Mutating a nanobody against a MerR family regulator

The target is a MerR HTH family regulatory protein from Sulfidibacter corallicola.

Target sequence: MTVQKPSELIFQELSSFAKKHNLNLSVKELSTWAERMFTRLNGQLVTHKEAAAMLGVSPEMMHHYRKDALIEGIPKNPHAARPHWLYQLCDVLQLKSYRASLRAKRQTSGQA

Starting nanobody, numbered sequentially along the chain: QVQLVESGGGLVQAGGSLRLSCAVSGRTFSVYVAGWFRQAPGKEREFVAGIRWRTGGTYVADSAKGRFTISRDNAKNSVYLQMDSLKPEDTALYYCAASEIGLVIFMTDEDYYDYWGQGTQVTVSS

Predicted starting complex, target first:
Amino acid sequence: MTVQKPSELIFQELSSFAKKHNLNLSVKELSTWAERMFTRLNGQLVTHKEAAAMLGVSPEMMHHYRKDALIEGIPKNPHAARPHWLYQLCDVLQLKSYRASLRAKRQTSGQA
Amino acid sequence: QVQLVESGGGLVQAGGSLRLSCAVSGRTFSVYVAGWFRQAPGKEREFVAGIRWRTGGTYVADSAKGRFTISRDNAKNSVYLQMDSLKPEDTALYYCAASEIGLVIFMTDEDYYDYWGQGTQVTVSS
Repeated sequence: MTVQKPSELIFQELSSFAKKHNLNLSVKELSTWAERMFTRLNGQLVTHKEAAAMLGVSPEMMHHYRKDALIEGIPKNPHAARPHWLYQLCDVLQLKSYRASLRAKRQTSGQA
Repeated sequence: QVQLVESGGGLVQAGGSLRLSCAVSGRTFSVYVAGWFRQAPGKEREFVAGIRWRTGGTYVADSAKGRFTISRDNAKNSVYLQMDSLKPEDTALYYCAASEIGLVIFMTDEDYYDYWGQGTQVTVSS
């Protein structure tokens, strides 16, 4: 188990989509599309609410993740005392993948 | 696919300053974290400082806080380590490293860095 790179996560999502919809795309074609998508999505920001929804957690839990340095928050207005927080999309995807890997480890241990 | 070249090392007297540079080339848009590690003779390599490539968030090891500053120049795809108030115990081979993993909890763990430079020697004499 490891934390997956954003480009690998996008490739996996495209591969799953192609398989579900019976699209006959080669590994090379999928890689090309994944690269193009990564290039366009890299640097995209999401709101605090959006990040929480993507992770399947409450907005309150999202504050804990930021305060515990699991994910970096970007203040929308850095001069505000209580800023609205933004997050890099790819950071949220990586945290989602990391949390999923922790759940998989707990399931394996529970079965033993 | 990402290449790193360090420069700026050398010999300096205690209390002095040096600025290390790291030029990053190749697939630079995939880099999320850049950092500096160091390895003194007979010791394990250790984290010194790291920076989030796109946000500029910085993280500095306790041994270097207040003395070292990490920065970046995105136009030049370069990372810098300003080292002030140098001590003989800062003597080490300093490595620039880069990661496609952006999560902060992994920033200090060298196993999550994909790309490494060859290192630049810093020697601090008393």

All structures and binding effects described here come from prediction, and none has been measured.

1. What does Arg27→Trp + Arg54→His + Asp114→Tyr do to the starting nanobody? The modelled interaction gets weaker. In the original, Arg27 and Asp114 form salt bridges with the target's Glu35 and Lys5, while Arg54 hydrogen-bonds to target Asn42 and lies against Gly43. The mutant cannot be placed reliably on the target. Losing charge pairs may be responsible, but the three effects cannot be separated.

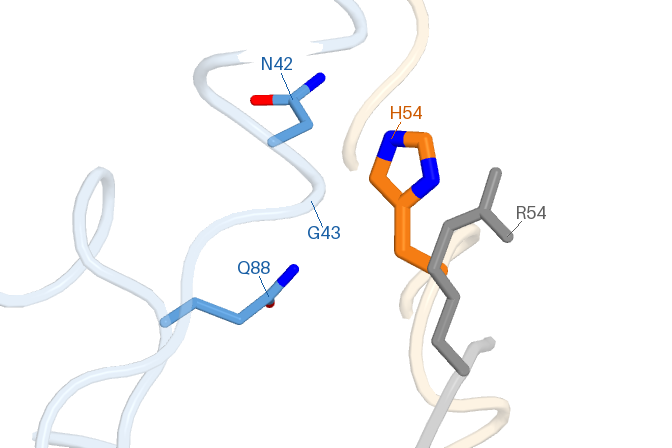
Arg54→His beside target Asn42, Gly43 and Gln88, with the old side chain gray, the new one orange and target residues blue. Each close-up shows one of several predicted models, with close polar atoms joined by dashes; the text goes by what most predictions agree on, which may be fewer bonds.

2. How does the starting design respond to Arg52→Leu + Ile105→Leu? Computed binding goes down, and the mutant's position is uncertain. Arg52 in CDR2 pairs with the target's acidic Glu72 and Asp91 and hydrogen-bonds to its Gln88, none of which a leucine side chain can do. That seems the likelier cost, although the reshaped residue 105 in CDR3, formerly against target Leu70, may contribute.

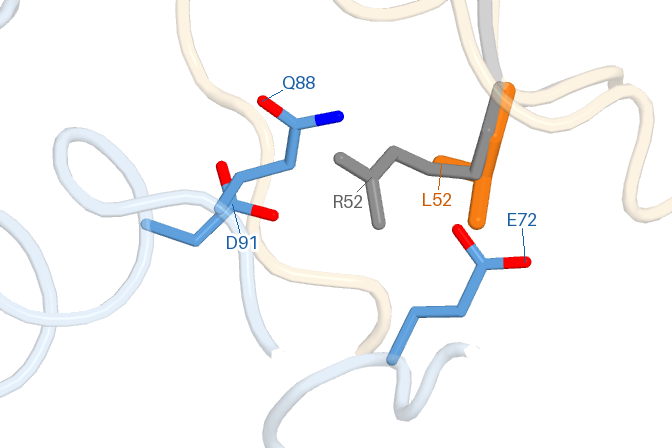
Arg52→Leu with target Glu72, Gln88 and Asp91.

3. What happens with Ile105→Gly alone? This mutant is a poorer predicted binder than the starting design, with no dependable binding geometry. Glycine removes the side chain that rests on target Leu70 and makes the backbone more flexible. In this version of CDR3, either change could unsettle the loop.

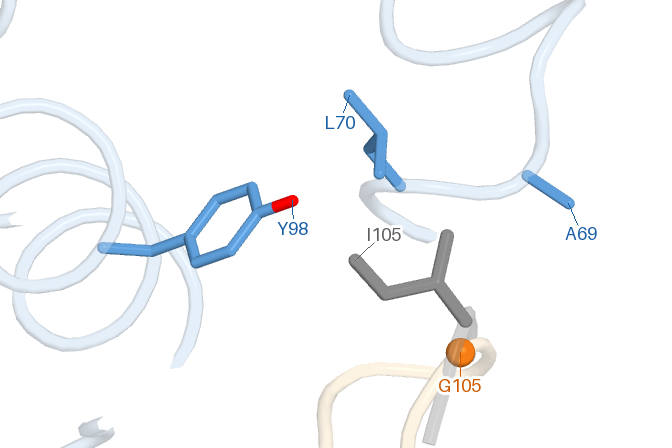
Ile105→Gly with target Ala69, Leu70 and Tyr98.

4. What is the effect of Arg27→His + Arg54→Ser? The pair is predicted to impair binding. Histidine is mostly uncharged, so it is a poor substitute in the salt bridge to target Glu35, and serine has less reach toward target Asn42 and Gly43. Without a trustworthy model of the complex, neither mutation can be singled out.

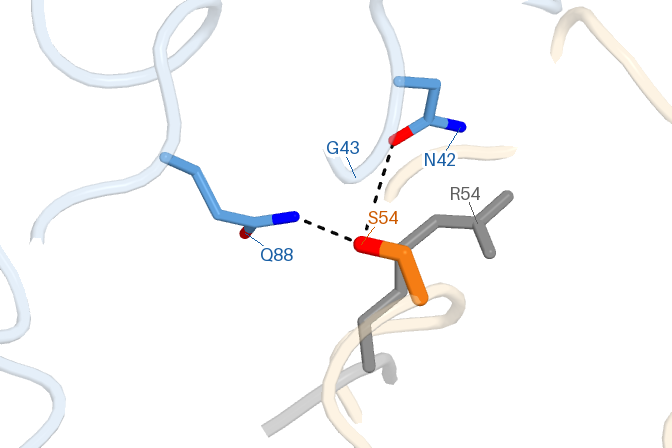
Arg54→Ser with target Asn42, Gly43 and Gln88.

5. How does Gly102→Arg + Tyr112→Gln fare? The modelled interaction weakens and no clear placement emerges, so the starting sequence remains the best design so far. Gly102 in CDR3 comes close enough to hydrogen-bond to target Gln94 through its backbone, whereas Tyr112 only grazes target Val3. Crowding by the arginine is a plausible cause.

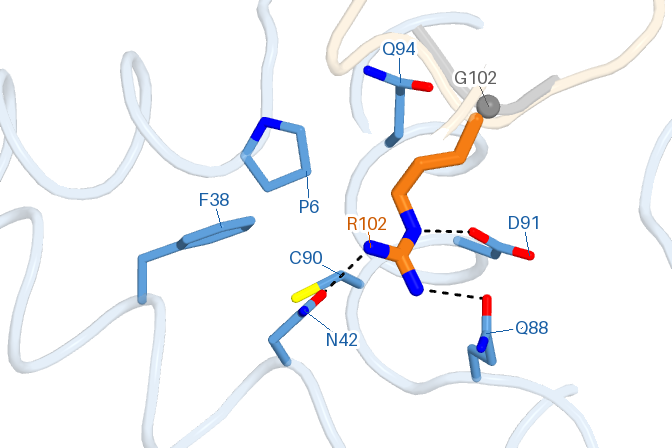
Gly102→Arg amid target Pro6, Phe38, Asn42, Gln88, Cys90, Asp91 and Gln94.

6. What follows from Phe29→Val + Arg52→Glu + Phe106→Leu? Computed binding falls sharply, and the arrangement of the complex is unresolved. Glutamate puts a negative charge where Arg52 paired with target Glu72 and Asp91, which probably causes repulsion. The mutant also gives up the rings of Phe29, against target Phe38, and Phe106, against target Val3 and Tyr98, so the loss may be shared.

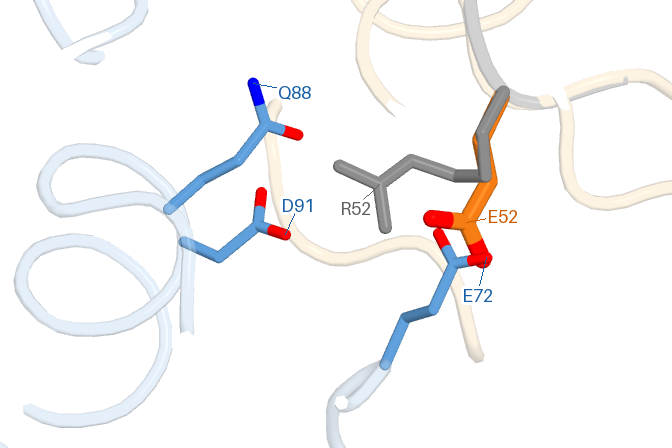
Arg52→Glu, laid onto the earlier design's pose, with target Glu72, Gln88 and Asp91.

7. What about Phe29→Ser + Thr55→His + Val104→Pro? The modelled interaction gets stronger, and this mutant becomes the best design so far. His55 gives up threonine's contacts with target Glu72 but keeps Ile74, adds Leu45, and hydrogen-bonds with target Gly43 and Gln88. Pro104 extends valine's contact with target Ala69 to Leu70 and Ile71. Ser29 trades target Phe38 for Thr39 and retains a backbone hydrogen bond to Asn42. Nearby, the binder's Tyr32 switches its hydrogen bonding from target Asn42 to Asp91. The broader fit at 55 and 104 may explain the gain, though no mutation is tested alone.

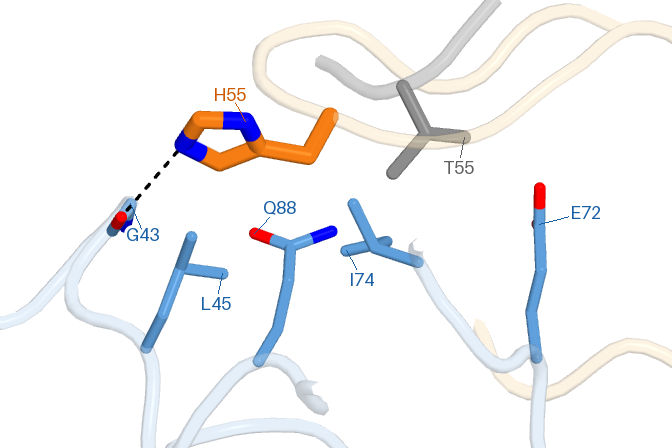
Thr55→His with target Gly43, Leu45, Glu72, Ile74 and Gln88.

8. Starting from mutant 7, what does Gly56→Ser do? It is predicted to impair binding severely, leaving no reliable fit. Gly56 only brushes target Glu72 and Ile74, so its contacts do not explain the loss. This CDR2 turn may need a backbone shape that glycine adopts most easily.

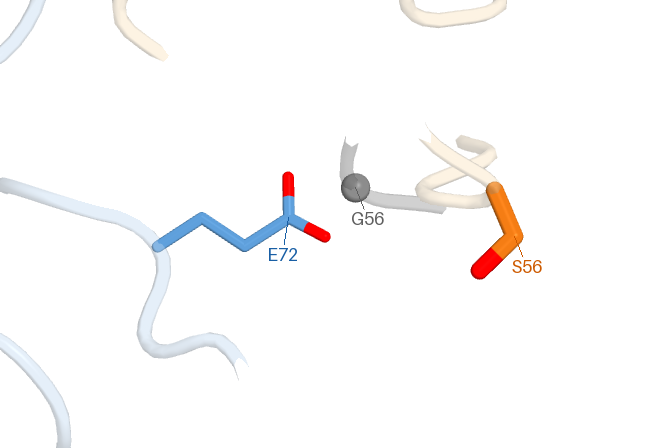
Gly56→Ser, laid onto the earlier design's pose, near target Glu72.

9. How does the same design respond to Gly102→His? The result is a much poorer predicted binder whose orientation is uncertain. A ring now sits where the binder's backbone approaches target Gln94, and there is probably too little room for it.

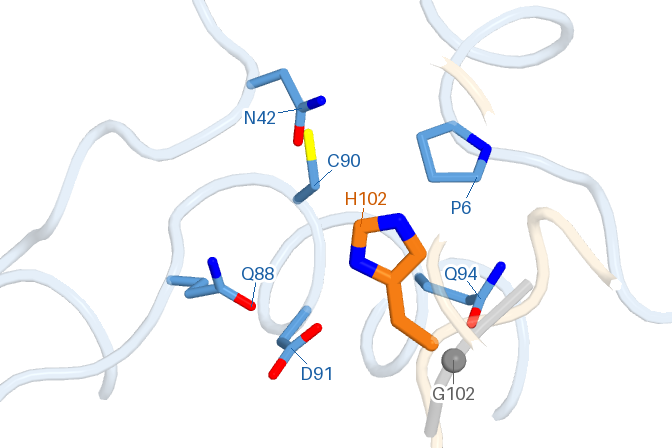
Gly102→His amid target Pro6, Asn42, Gln88, Cys90, Asp91 and Gln94.

10. And Gly102→Arg by itself? Computed binding drops far below that of mutant 7, again without a convincing complex. Arginine is flexible and could in principle pair with target Asp91, yet it fails to rescue this position. Its bulk likely prevents the close backbone approach to target Gln94.

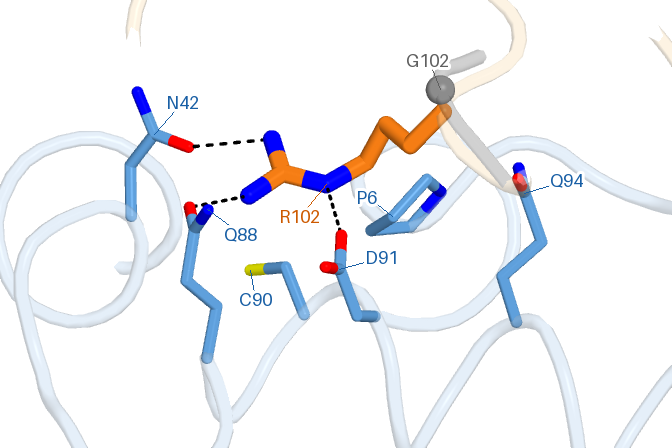
Gly102→Arg amid target Pro6, Asn42, Gln88, Cys90, Asp91 and Gln94.

11. What comes of Ser99→Gly + Tyr112→Ala? These mutations are predicted to improve binding, and both are carried forward. Residue 99 has no lasting contact with the target in either form, and Ala112 only skims target Met1, where tyrosine sat against it. The contacts offer no explanation for the gain, which may come from how CDR3 settles.

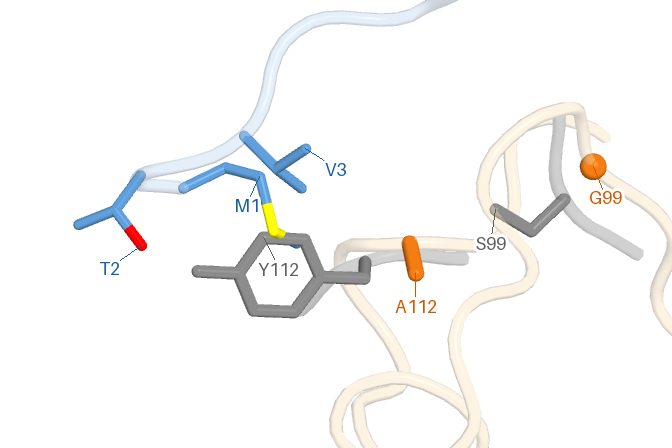
Tyr112→Ala and Ser99→Gly with target Met1, Thr2 and Val3.

12. What does Glu100→Asp do to mutant 11? The modelled interaction gets weaker. Glu100 lies against target Lys5 and Phe38 and hydrogen-bonds to both the backbone and side chain of target Ser7. Aspartate keeps the charge and adds contacts with target Pro6 and Gln94, but loses the bonds to Ser7. Being one carbon shorter, it apparently cannot reach.

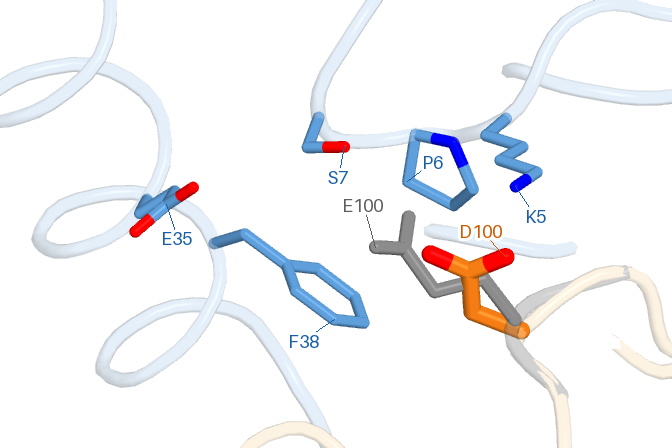
Glu100→Asp with target Lys5, Pro6, Ser7, Glu35 and Phe38.

13. How does Gly57→Ser + Gly102→Asn compare with mutant 11? It is a far poorer predicted binder, with no well-defined placement. Both glycines hydrogen-bond through their backbones, Gly57 to target Glu72 and Gly102 to target Gln94. Even a modest side chain may obstruct such close approaches. That fits the other mutations at 102, but the share due to Ser57 is unknown.

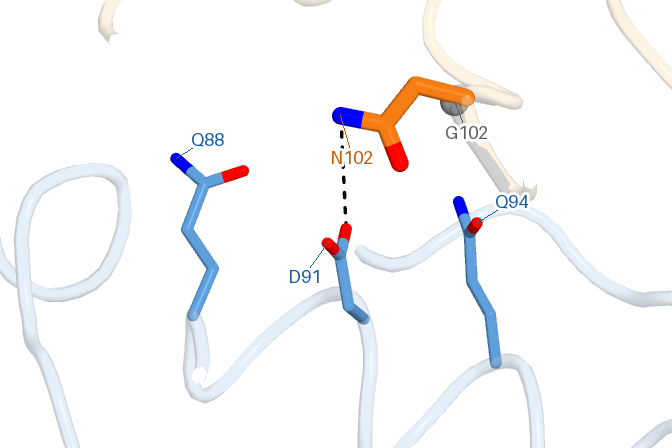
Gly102→Asn with target Gln88, Asp91 and Gln94.

14. What happens when Ile105→Gly is made in mutant 11? Computed binding goes up, making this the best design so far. Isoleucine's contacts with target Leu70 and Tyr98 disappear, and glycine merely grazes target Ala69, while the binder's Asp114 gains close contact with target Lys5. The same mutation lowered predicted binding in mutant 3, so its effect depends on the surrounding sequence. Perhaps glycine lets the loop relax now that Pro104 precedes it, although other residues also differ.

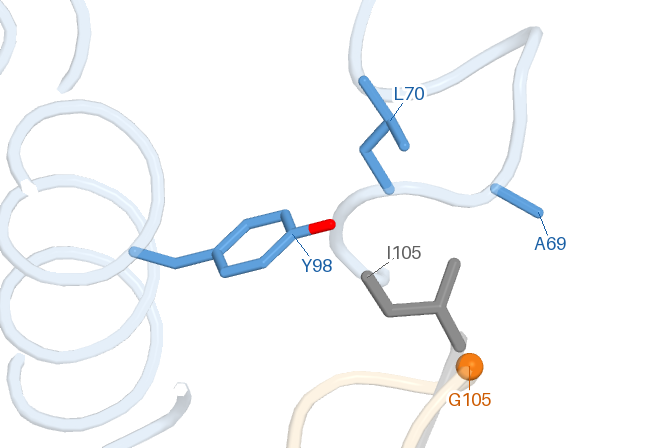
Ile105→Gly with target Ala69, Leu70 and Tyr98.

15. Building on mutant 14, what does Tyr59→Phe + Glu100→Leu do? The modelled interaction gets much weaker. Phenylalanine lacks the hydroxyl that bonds to target Glu72, and residue 59 loses steady contact. Leu100 still lies against target Lys5 and Phe38 and keeps its backbone bond to Gln94, but no longer engages Pro6 or Ser7. The binder's Arg54 also loses its hydrogen bond to target Asn42. Nonpolar bulk seems unable to replace the polar contacts at one or both mutated sites.

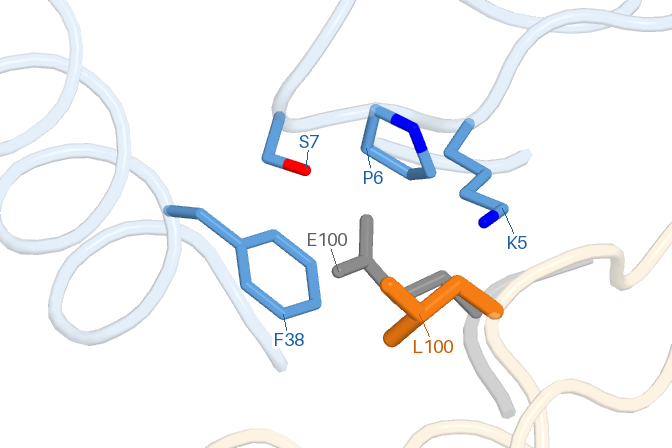
Glu100→Leu with target Lys5, Pro6, Ser7 and Phe38.

16. What is the effect of Arg54→Asn + Asp109→Ser? Computed binding is essentially unchanged, and mutant 14 is retained. Asn54 still hydrogen-bonds to target Asn42 and touches Gly43, suggesting that a neutral polar residue can serve here. Residue 109 stays at the fringe of target Met1, and the binder's Ser30 picks up a hydrogen bond to target Glu35.

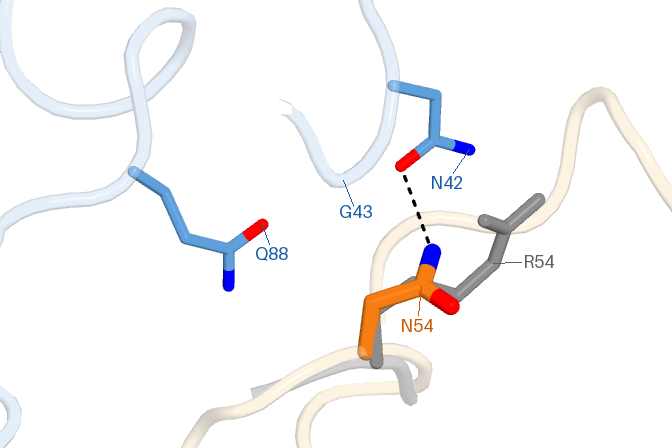
Arg54→Asn with target Asn42, Gly43 and Gln88.

17. How does Tyr59→Gly + Asp109→Met fare? The pair is predicted to impair binding greatly. Met109 settles against target Met1, but Gly59 loses the hydrogen bond to target Glu72. Elsewhere, the binder's Arg54 and Glu100 lose hydrogen bonds, though Arg27 regains its salt bridge to target Glu35. Together with mutant 15, this suggests that the tyrosine hydroxyl matters, although neither mutant isolates it.

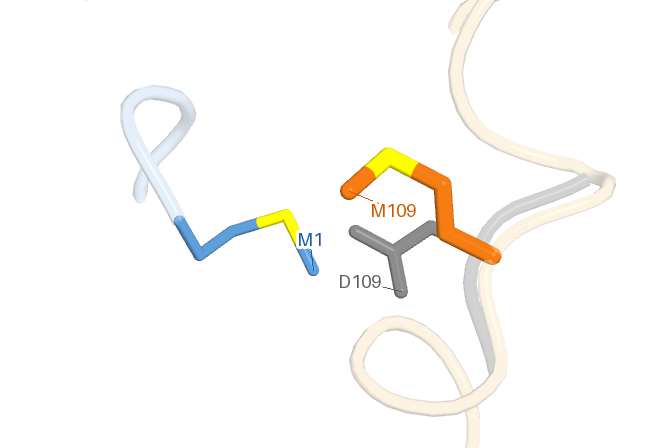
Asp109→Met with target Met1.

18. What does Arg52→Asp do to mutant 14? Computed binding goes down steeply. The salt bridges to target Glu72 and Asp91 vanish, and aspartate places a like charge close to Glu72. The binder's Tyr32 also loses contact with target Gln88 and the backbone of Asp91. This single mutation supports the inference from mutants 2 and 6 that the acidic patch needs a positive partner.

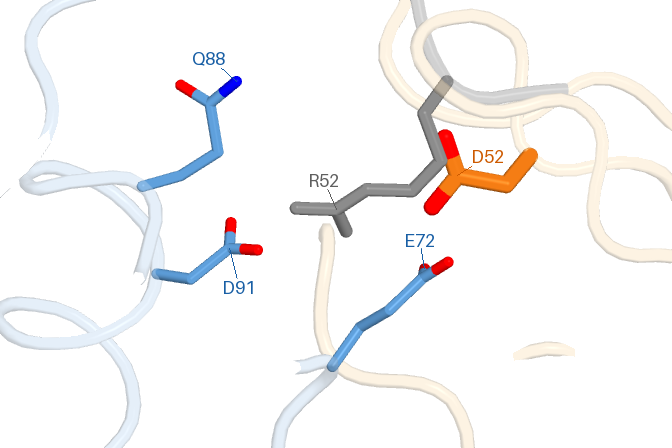
Arg52→Asp with target Glu72, Gln88 and Asp91.

The best design overall is mutant 14, which carries Phe29→Ser + Thr55→His + Ser99→Gly + Val104→Pro + Ile105→Gly + Tyr112→Ala. It is a far better predicted binder than the starting nanobody, and its interface is modelled with confidence.

Final sequence: QVQLVESGGGLVQAGGSLRLSCAVSGRTSSVYVAGWFRQAPGKEREFVAGIRWRHGGTYVADSAKGRFTISRDNAKNSVYLQMDSLKPEDTALYYCAAGEIGLPGFMTDEDAYDYWGQGTQVTVSS

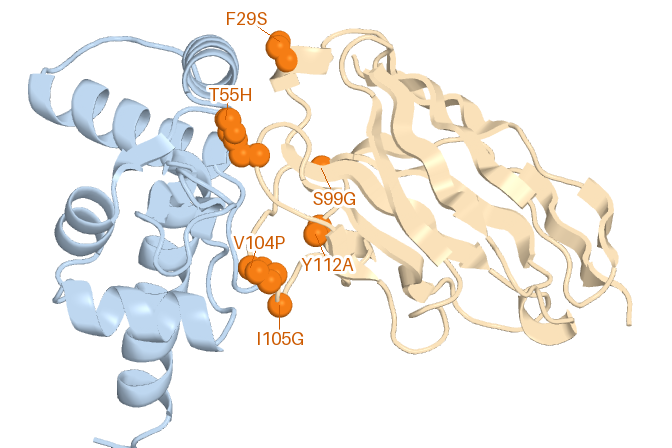
The whole final complex, with the target pale blue, the binder pale orange and side chains that differ from the start as orange spheres.

Against this target, the predictions favor a positive Arg52 facing the target's Glu72 and Asp91, supported by the hydroxyls of binder Tyr59 and Tyr32. They favor glutamate at binder position 100, long and polar enough to bond to target Ser7, and glycine at 56 and 102, possibly also at 57. Binder position 54 appears to accept arginine or asparagine as a partner for target Asn42.

The favored design also spreads His55 across target Gly43, Leu45, Ile74 and Gln88 and sets Pro104 against target Ala69 and Ile71, both introduced along with Ser29. Its nonpolar Ile101, Leu103 and Phe106 cover target Val3, Leu95 and Tyr98, and its Asp114 pairs with target Lys5, though these roles are not tested singly. Small residues at 99 and 112 are favored as a pair, and glycine at 105 only with the earlier mutations in place.

The predictions argue against an acidic residue at binder position 52, added side chains at 56 or 102, a shorter or nonpolar residue at 100, and probably removal of the hydroxyl at 59.